Design review of a minibinder for a MoaD/ThiS family protein

The target is a MoaD/ThiS family protein from an Aerophobetes bacterium: MPEVLVKFYAGLKEKIGKSEVAVKANNPKEAIDALKYKLGDNFSRWVLGKDGLIKDHYVFLVNEQIVNKENLNTKKLKEGDILHIFPPIAGG

The starting design is a helical minibinder of 85 residues: MAAEAKKIKKYSKGLRRLRKKVDKAAETRDEDAIEEVLEEVPSLFSEVKKEKKVNDSDTIDKMYKKLQKLLEELAKIMREIEKKQ

Predicted complex (target, then binder):
């Protein structure tokens, strides 16, 4: 499985306690699951909805491409990809 | 109609301001400037994305695409900084 770097921005960095985390995953859905496992409630509480997908109003990118929550399991990840998670302002 | 026009003026003004801020942040690589645009650009993008769902105008669609491009430029800048570290 490729190793990818997940970066957290703005106030999300403080909620998670880290600015970045590395995980192994084949697609963004697997990366989110790995983050949930590795970081626990600090990640899932702030970032995930009841469906286990990214909350509305969060912005999620793989490298330079925006990925909507409906497409989390269809995008293929490669070794060294960078995933960006931006929270909404009010969540910051 | 008046509320829509106010939103479009707000978005347009914000987009012009953020375009300049991103260009400056990319040129200088100043840490505070980068952090500022990393917060402000995604925020405006989210507002315009929400408006796009209920407003099918060419003006909103163009603003959405411009903000998407700004986000992609920011992601590129962050990848370049990561490579140097």
């Amino acid at each position: 499985m490729p190793e990818v770097l997940v970066k957290f921005y703005a106030g999300l960095k403080e909620k998670i306690g880290k600015s970045e985390v590395a995980v192994k995953a084949n697609n963004p859905k697997e990366a989110i699951d790995a983050l949930k496992y590795k970081l626990g409630d600090n990640f899932s509480r702030w970032v995930l909805g009841k469906d286990g997908l990214i909350k509305d109003h969060y912005v999620f990118l793989v490298n330079e491409q925006i990925v909507n929550k409906e497409n989390l399991n269809t995008k293929k990840l490669k070794e060294g990809d960078i995933l960006h998670i931006f929270p909404p302002i009010a969540g910051g | 109609m008046a509320a829509e026009a106010k939103k479009i003026k707000k978005y347009s003004k914000g987009l012009r301001r953020l375009r300049k801020k991103v260009d400056k942040a990319a040129e200088t690589r100043d840490e505070d400037a980068i952090e500022e645009v990393l917060e402000e650009v995604p925020s405006l993008f989210s507002e315009v994305k929400k408006e796009k769902k209920v407003n099918d105008s060419d003006t909103i669609d163009k603003m959405y695409k411009k903000l998407q491009k700004l986000l992609e430029e920011l992601a590129k800048i962050m990848r370049e900084i990561e490579k140097k570290q």

The site is a stretch of target sheet carrying Val59, Leu61, His84 and Phe86, with loops contributing Tyr9, His57, Glu64, Ile66 and Ile89. The binder lays its second and third helices across it. All structures and effects on binding described here are computed predictions, not measurements. Each step mutates the parent sequence, meaning the best design up to that point.

Step 1 puts aspartate in place of Pro42, methionine in place of Phe45, lysine in place of Ser46 and serine in place of Ala75. On the target, the proline touches Phe86, the phenylalanine Val59 and Ile66, the original serine the His57 backbone, and the alanine His84. If tested, this variant should come out behind the parent sequence. It has no reliable modelled pose. Polar groups may suit the hydrophobic sheet poorly, but no single mutation can be blamed.

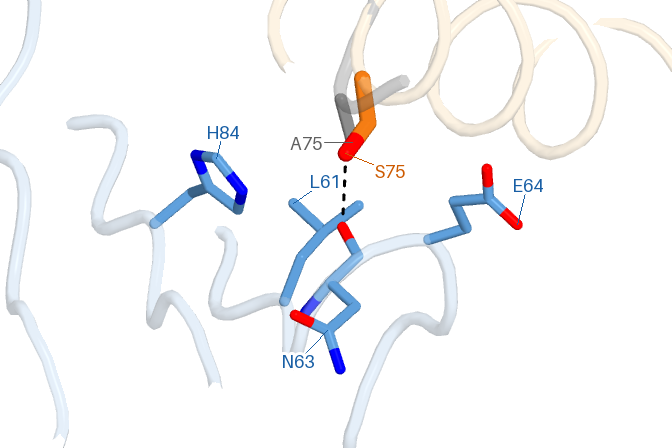
Serine (orange) in place of Ala75 (gray), with target Leu61, Asn63, Glu64 and His84 (blue). These views use one predicted model apiece and draw its polar contacts as dashes; the discussion ignores those that don't recur across predictions.

Step 2 tries lysine in place of Ala75 and histidine in place of Lys76, which rest against target His84 and Glu64 respectively. The pair makes predicted binding weaker. The binder cannot be placed with confidence, perhaps because a positive charge has moved from beside an acidic residue to a more enclosed spot.

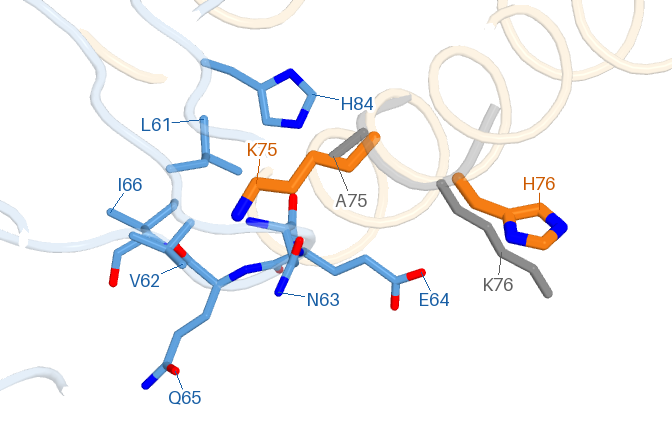
Lysine in place of Ala75 and histidine in place of Lys76, overlaid on the earlier pose, with target Leu61, Glu64 and His84.

Step 3 introduces isoleucine in place of Ser43, arginine in place of Leu71, histidine in place of Ala75 and methionine in place of Lys76. Ser43 touches target Ile89, Leu71 grazes target Val59, Leu61 and Ile66, and the other two meet target His84 and Glu64. Applied to this binder, the set is expected to yield a looser complex. No dependable pose emerges, and arginine facing hydrophobic side chains is one plausible cause.

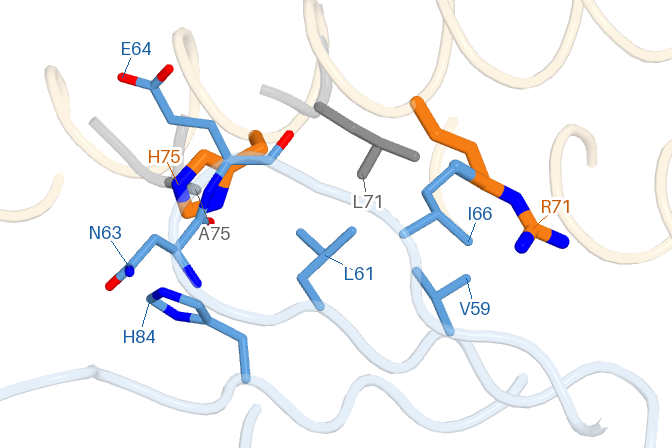
Histidine in place of Ala75 and arginine in place of Leu71, with target Val59, Leu61, Ile66 and His84.

Step 4 puts arginine in place of the binder's Lys13, a first-helix residue with no lasting target contact. The prediction flags it as probably indistinguishable from the parent sequence. Arginine keeps the charge and likewise finds no partner, and it is not kept.

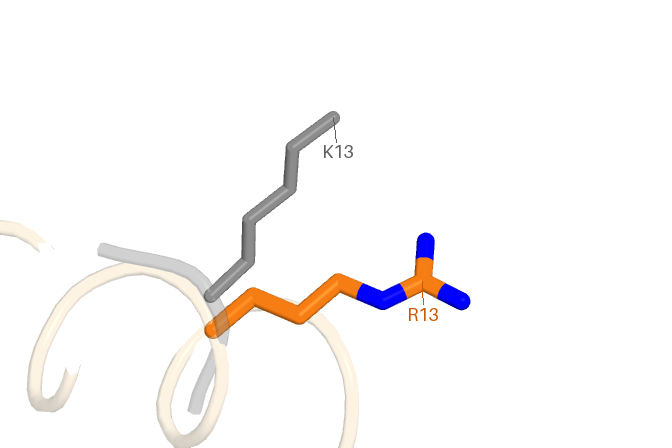
Arginine in place of binder Lys13, with no target residue near enough to draw.

Step 5 tries valine in place of Ser46, which hydrogen bonds to the backbone of target His57. It would seem that this leaves predicted affinity where it was. Valine leans on that histidine instead, suggesting that the hydrogen bond is replaceable. The parent sequence keeps serine.

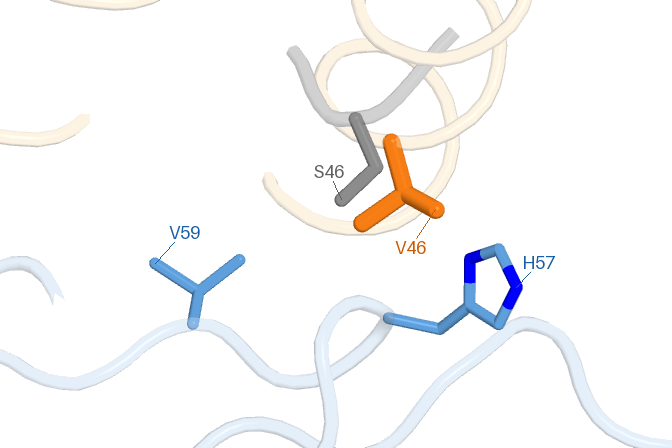
Valine in place of Ser46, with target His57 and Val59.

Step 6 combines valine in place of Lys50 with serine in place of Arg79. The lysine touches target His57, while the arginine lies against target Asn63 and Ile82 and forms a salt bridge with Glu64. In a word, the predicted result is better, and both mutations carry forward. Val50 still touches target His57, and Ser79 hydrogen bonds to target His84. Shorter side chains may cost less to immobilize, though neither mutation is tested alone.

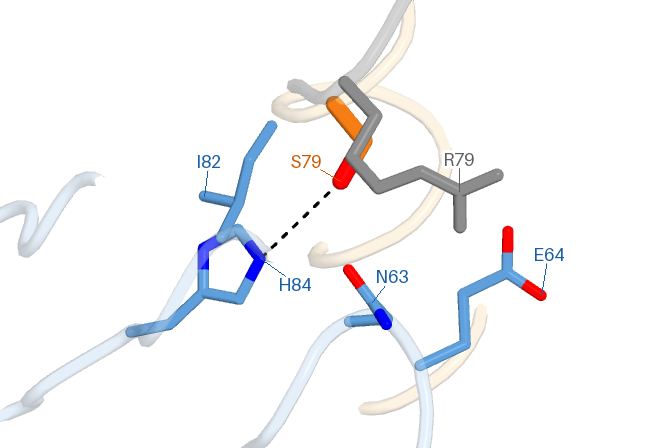
Serine in place of Arg79, with target Asn63, Glu64, Ile82 and His84.

Step 7 puts methionine in place of Ala75, whose contact is target His84. If tested, it should come out far ahead of the parent sequence, and it is adopted. Met75 reaches target Leu61, Glu64, His84 and Phe86, so its flexible, nonpolar chain probably fills space that alanine leaves empty.

The surrounding contacts shift too. Binder Lys49 gains a hydrogen bond to the backbone of target Tyr58, and binder Glu72 meets target Gln65 and bonds to the Ile66 backbone. Binder Leu38 and Met78 let go of target Tyr9, and binder Glu82 leaves target Leu5.

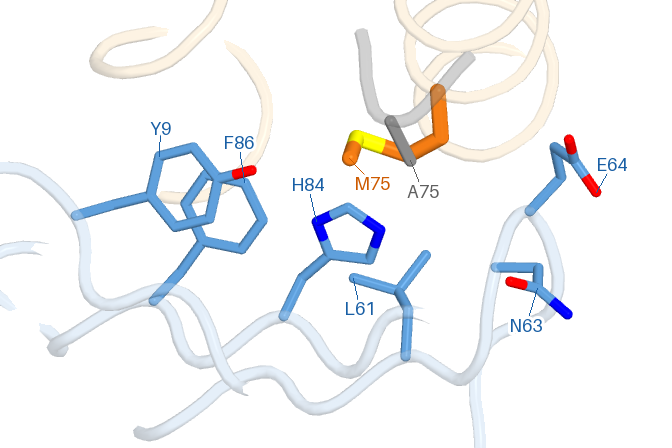
Methionine in place of Ala75, with target Leu61, Glu64, His84 and Phe86.

Step 8 tries phenylalanine in place of Gln68, which touches target Ile66, and threonine in place of Met75, which spans target Leu61, Glu64, His84 and Phe86. Together they make computed binding much weaker. The pose becomes uncertain. Short, branched threonine probably cannot match methionine's reach, although the bulky phenylalanine may contribute.

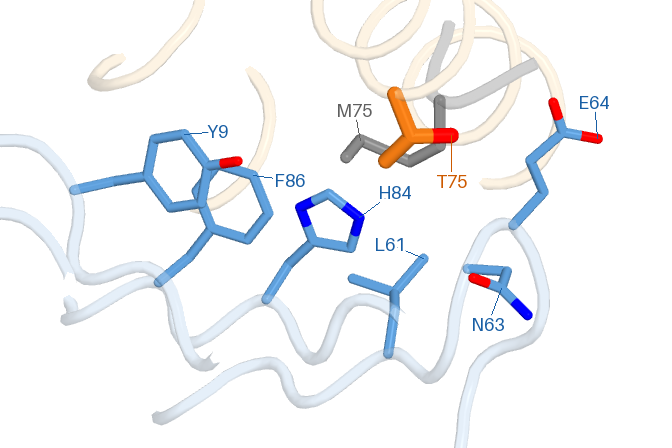
Threonine in place of Met75, with target Leu61, Glu64, His84 and Phe86.

Step 9 introduces glutamine in place of the binder's Tyr64, which brushes target Asn68, and aspartate in place of Ser79, which by now hydrogen bonds to target Glu64. These mutations are predicted to yield a far looser binder. There is no trustworthy pose to inspect, but repulsion between the aspartate and target Glu64 is a reasonable suspect.

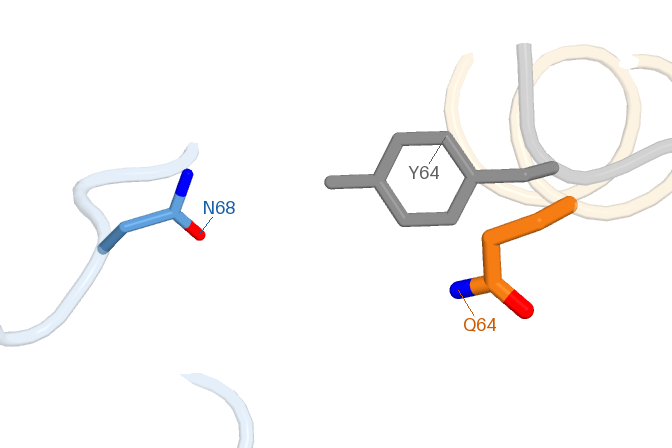
Glutamine in place of Tyr64, overlaid on the earlier pose, with target Asn68.

Step 10 puts histidine in place of Gln68, which rests on target Ile66. The prediction flags this as probably tighter than the parent sequence, and it carries forward. His68 touches the same isoleucine. A flat ring may fit it more snugly, but the contacts alone do not explain the gain.

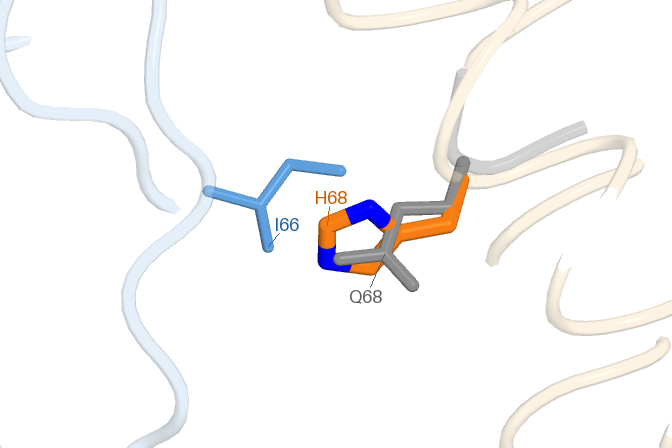
Histidine in place of Gln68, with target Ile66.

Step 11 pairs glycine in place of Ser46, which bonds to the target's His57 backbone, with lysine in place of Met78, which now has no consistent partner. Modelled affinity would seem to end up higher, and both are kept. Gly46 only skims target His57 and Val59, while Lys78 lies against target Tyr9, close to the like charge of target Lys7.

Binder Pro42 gains target Val59, and binder Ser43 and Tyr64 form hydrogen bonds to the target's Ile89 backbone and Asn68 respectively. Binder Met75 loses target Leu61, and binder Glu82 loses its salt bridge to target Lys7. Glycine may let the second helix settle closer, but the credit belongs to the pair.

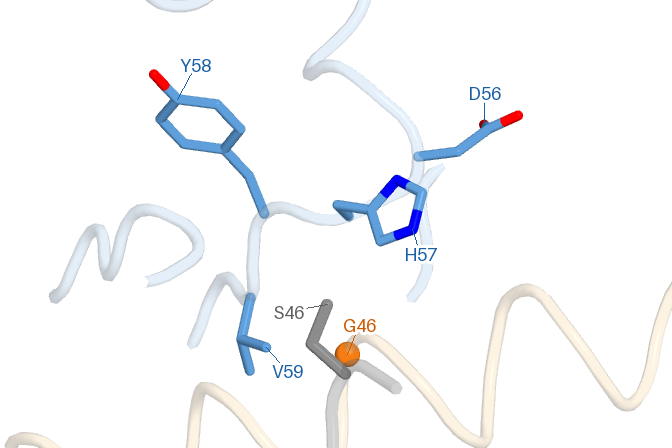
Glycine in place of Ser46, with target Asp56, His57, Tyr58 and Val59.

Step 12 tries serine in place of Leu71, which touches target Ile66, and lysine in place of Met75, which touches target Glu64, His84 and Phe86. Summed up briefly, the prediction is far worse. The binder finds no convincing placement, probably because two central hydrophobic side chains turn polar at once. Lysine has roughly methionine's length, but its charge is costly to bury.

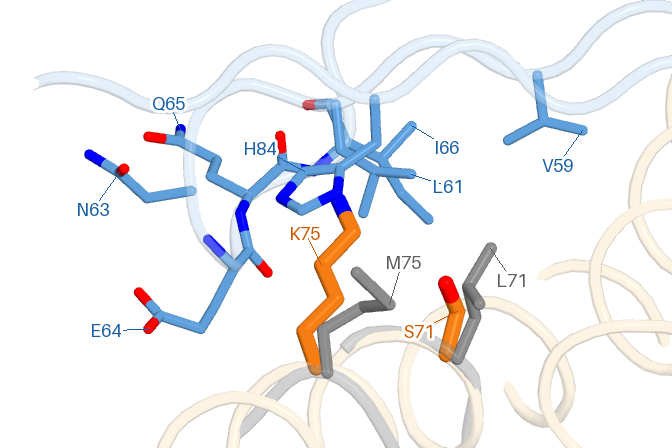
Lysine in place of Met75 and serine in place of Leu71, overlaid on the earlier pose, with target Leu61, Glu64, Ile66 and His84.

Step 13 puts lysine in place of Ser79, which touches and hydrogen bonds to target Glu64. If tested, it should come out level with the parent sequence, which stays unchanged. Lysine forms a salt bridge with the same glutamate, apparently trading one polar interaction for another of similar worth.

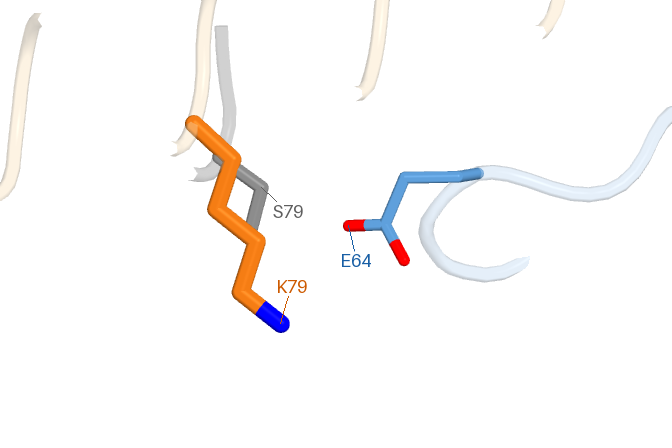
Lysine in place of Ser79, with target Glu64.

Step 14 tries aspartate in place of Ser43, which sits against target Ile89 and bonds to its backbone. This makes predicted binding no different to speak of, so serine stays. Aspartate preserves both interactions, which may explain the tie, and a new hydrogen bond from binder Lys78 to target Tyr9 brings no evident benefit.

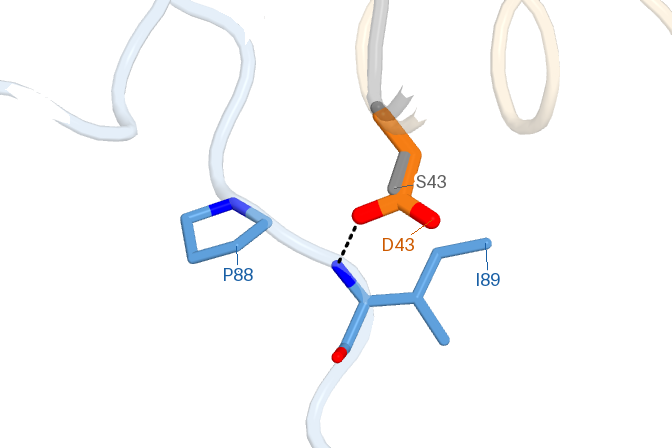
Aspartate in place of Ser43, with target Pro88 and Ile89.

Step 15 introduces leucine in place of Pro42, which lies on target Val59 and Phe86, and asparagine in place of Glu82, which only grazes target Lys7. Applied here, the pair is expected to yield a much looser binder. Leu42 keeps both partners and Asn82 has no stable one. Binder Tyr64 loses its bond to target Asn68, and binder Lys78 comes off target Tyr9. Leucine may be large enough to prop the helix away, though its effect is not isolated.

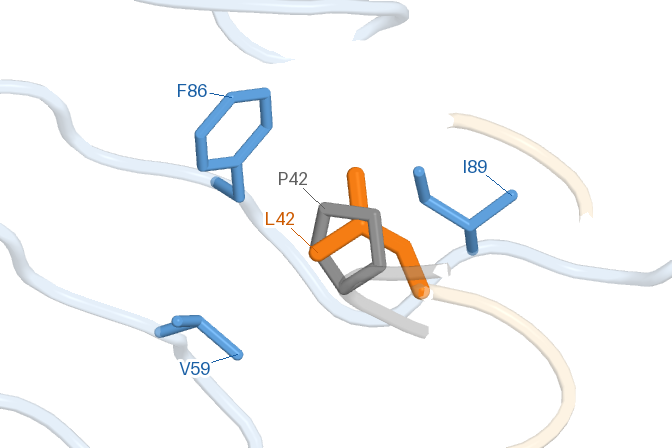
Leucine in place of Pro42, with target Val59, Phe86 and Ile89.

Step 16 puts alanine in place of Pro42, aspartate in place of Ser43, lysine in place of Glu47 and lysine in place of Ser79. On the target, the proline touches Val59 and Phe86, the serines bond to the Ile89 backbone and Glu64, and the glutamate brushes His57. The prediction flags the set as probably tighter than the parent sequence, and all four carry forward.

Ala42 keeps proline's partners, Asp43 adds target Pro88, Lys47 bonds to the backbone of target Gly92, and Lys79 forms a salt bridge with target Glu64. Binder Glu35 and Glu39 gain target Tyr9, and Glu35 pairs with target Lys13, while binder Tyr64 loses its bond to target Asn68. Since Asp43 and Lys79 are each neutral alone, the gain plausibly comes from Ala42, Lys47 or the combination.

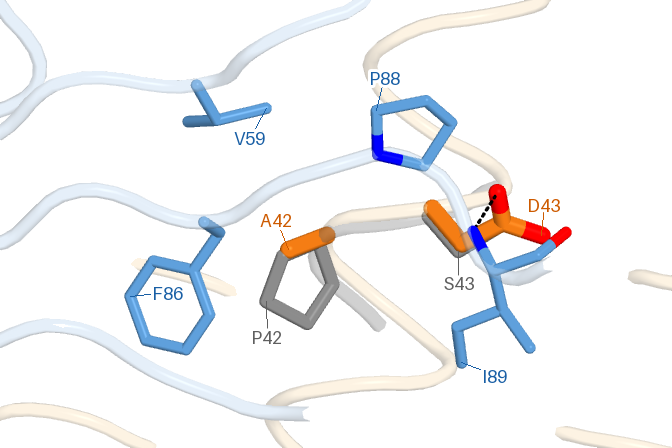
Aspartate in place of Ser43 and alanine in place of Pro42, with target Val59, Phe86, Pro88 and Ile89.

Step 17 tries arginine in place of Glu35, glutamate in place of Asp43, phenylalanine in place of Lys53 and aspartate in place of His68. Glu35 touches target Tyr9 and pairs with target Lys13, Asp43 meets target Pro88 and Ile89, Lys53 pairs with target Asp56 near Lys69, and His68 rests on target Ile66. It would seem that these leave predicted affinity far lower.

Arg35 and Phe53 make no persistent contact. Glu43 retains only its packing against target Ile89, and Asp68 still touches target Ile66. Binder Ala42 loses target Val59, binder Met75 loses target Phe86, and binder Glu72 loses its backbone hydrogen bond. Removing two salt bridges may loosen the whole interface, but any of the four mutations could contribute.

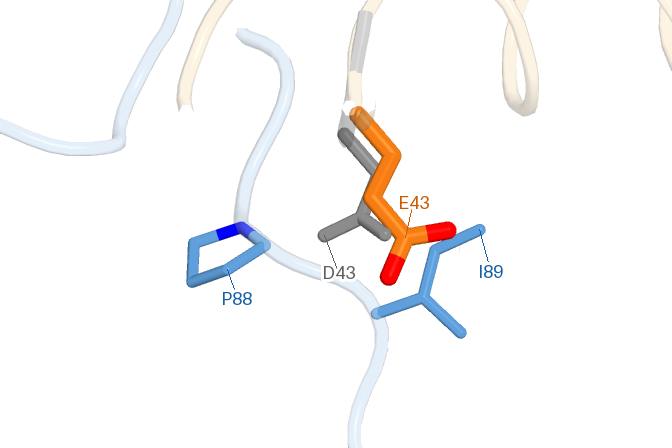
Glutamate in place of Asp43, with target Pro88 and Ile89.

Step 18 combines alanine in place of Leu38, which touches target Phe86, with arginine in place of Glu80, which has no regular partner. In a word, the prediction is neutral, and neither is kept. Ala38 still reaches the phenylalanine and Arg80 stays unengaged. Binder Leu71 gains target Leu61 and binder Glu82 pairs with target Lys7, possibly offsetting the smaller side chain.

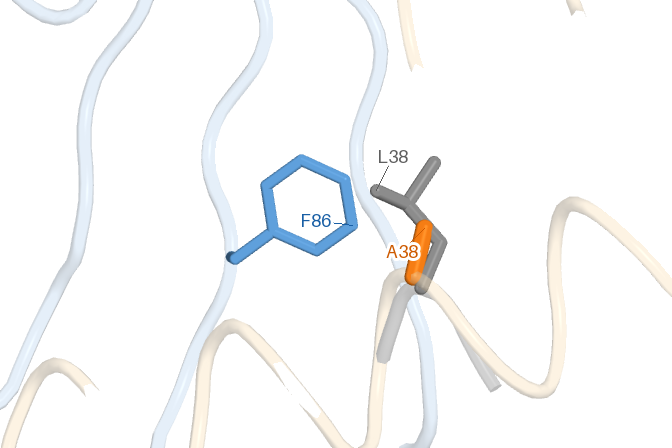
Alanine in place of Leu38, with target Phe86.

Step 19 puts tyrosine in place of Phe45, which lies on target Val59 and Ile66, and aspartate in place of Glu73, which makes no sustained contact. If tested, the variant should come out level with the parent sequence, and it is not adopted. Tyrosine keeps the ring's contacts and aspartate remains free, as might be expected of conservative mutations.

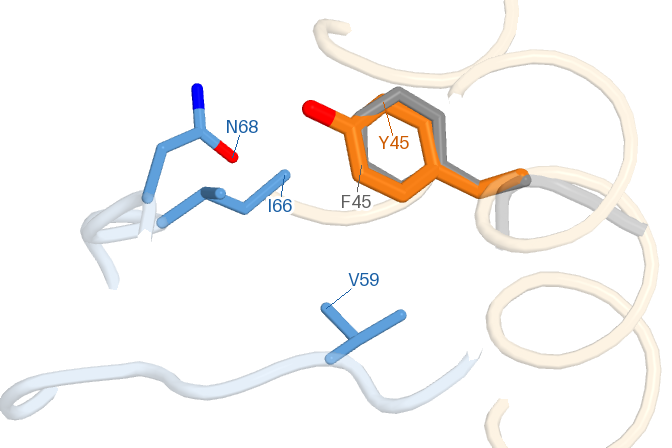
Tyrosine in place of Phe45, with target Val59, Ile66 and Asn68.

The best design overall comes from step 16. It has a confidently modelled interface and is predicted to bind far better than the start, from which it differs by Ala42, Asp43, Gly46, Lys47, Val50, His68, Met75, Lys78 and Lys79.

Its sequence is: MAAEAKKIKKYSKGLRRLRKKVDKAAETRDEDAIEEVLEEVADLFGKVKVEKKVNDSDTIDKMYKKLHKLLEELMKIKKEIEKKQ

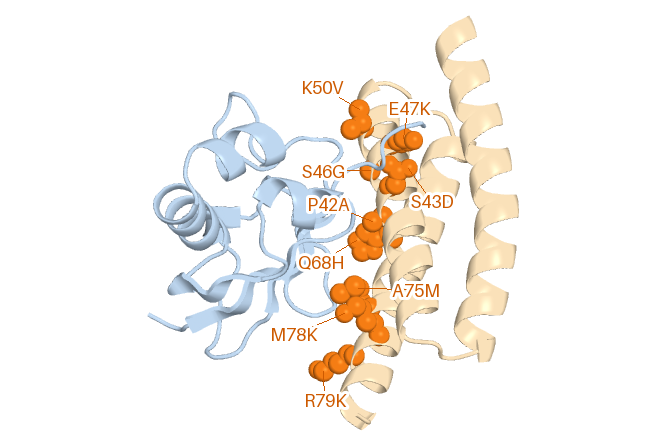
The final complex, with the target pale blue, the binder pale orange and side chains that differ from the start as orange spheres.

Above all, the predictions favor a long, flexible, nonpolar side chain at binder position 75, against target His84 and Phe86. Methionine there gives the only large predicted gain from a single mutation, and histidine at 68, against target Ile66, gives the other isolated gain. Around them, the favored designs keep an aromatic ring at 45 and leucine at 71. They also carry compact residues where the second helix meets the target, with alanine or proline at 42, glycine at 46 and valine at 50, though that evidence comes from combined mutations.

Among polar contacts, the predictions favor a design with complementary charges, setting binder Glu35, Lys53 and Lys79 opposite target Lys13, Asp56 and Glu64 respectively. Serine serves about as well at 79. Binder Asp43, Lys47, Lys49 and Glu72 add hydrogen bonds to the backbone of the target's loops. The predictions disfavor variants with short polar or charged residues at binder positions 71 and 75, leucine or aspartate at 42, an acid at 79, or the salt bridges at 35 and 53 removed. Each of those changes is seen only alongside others, so they are best treated as likely liabilities.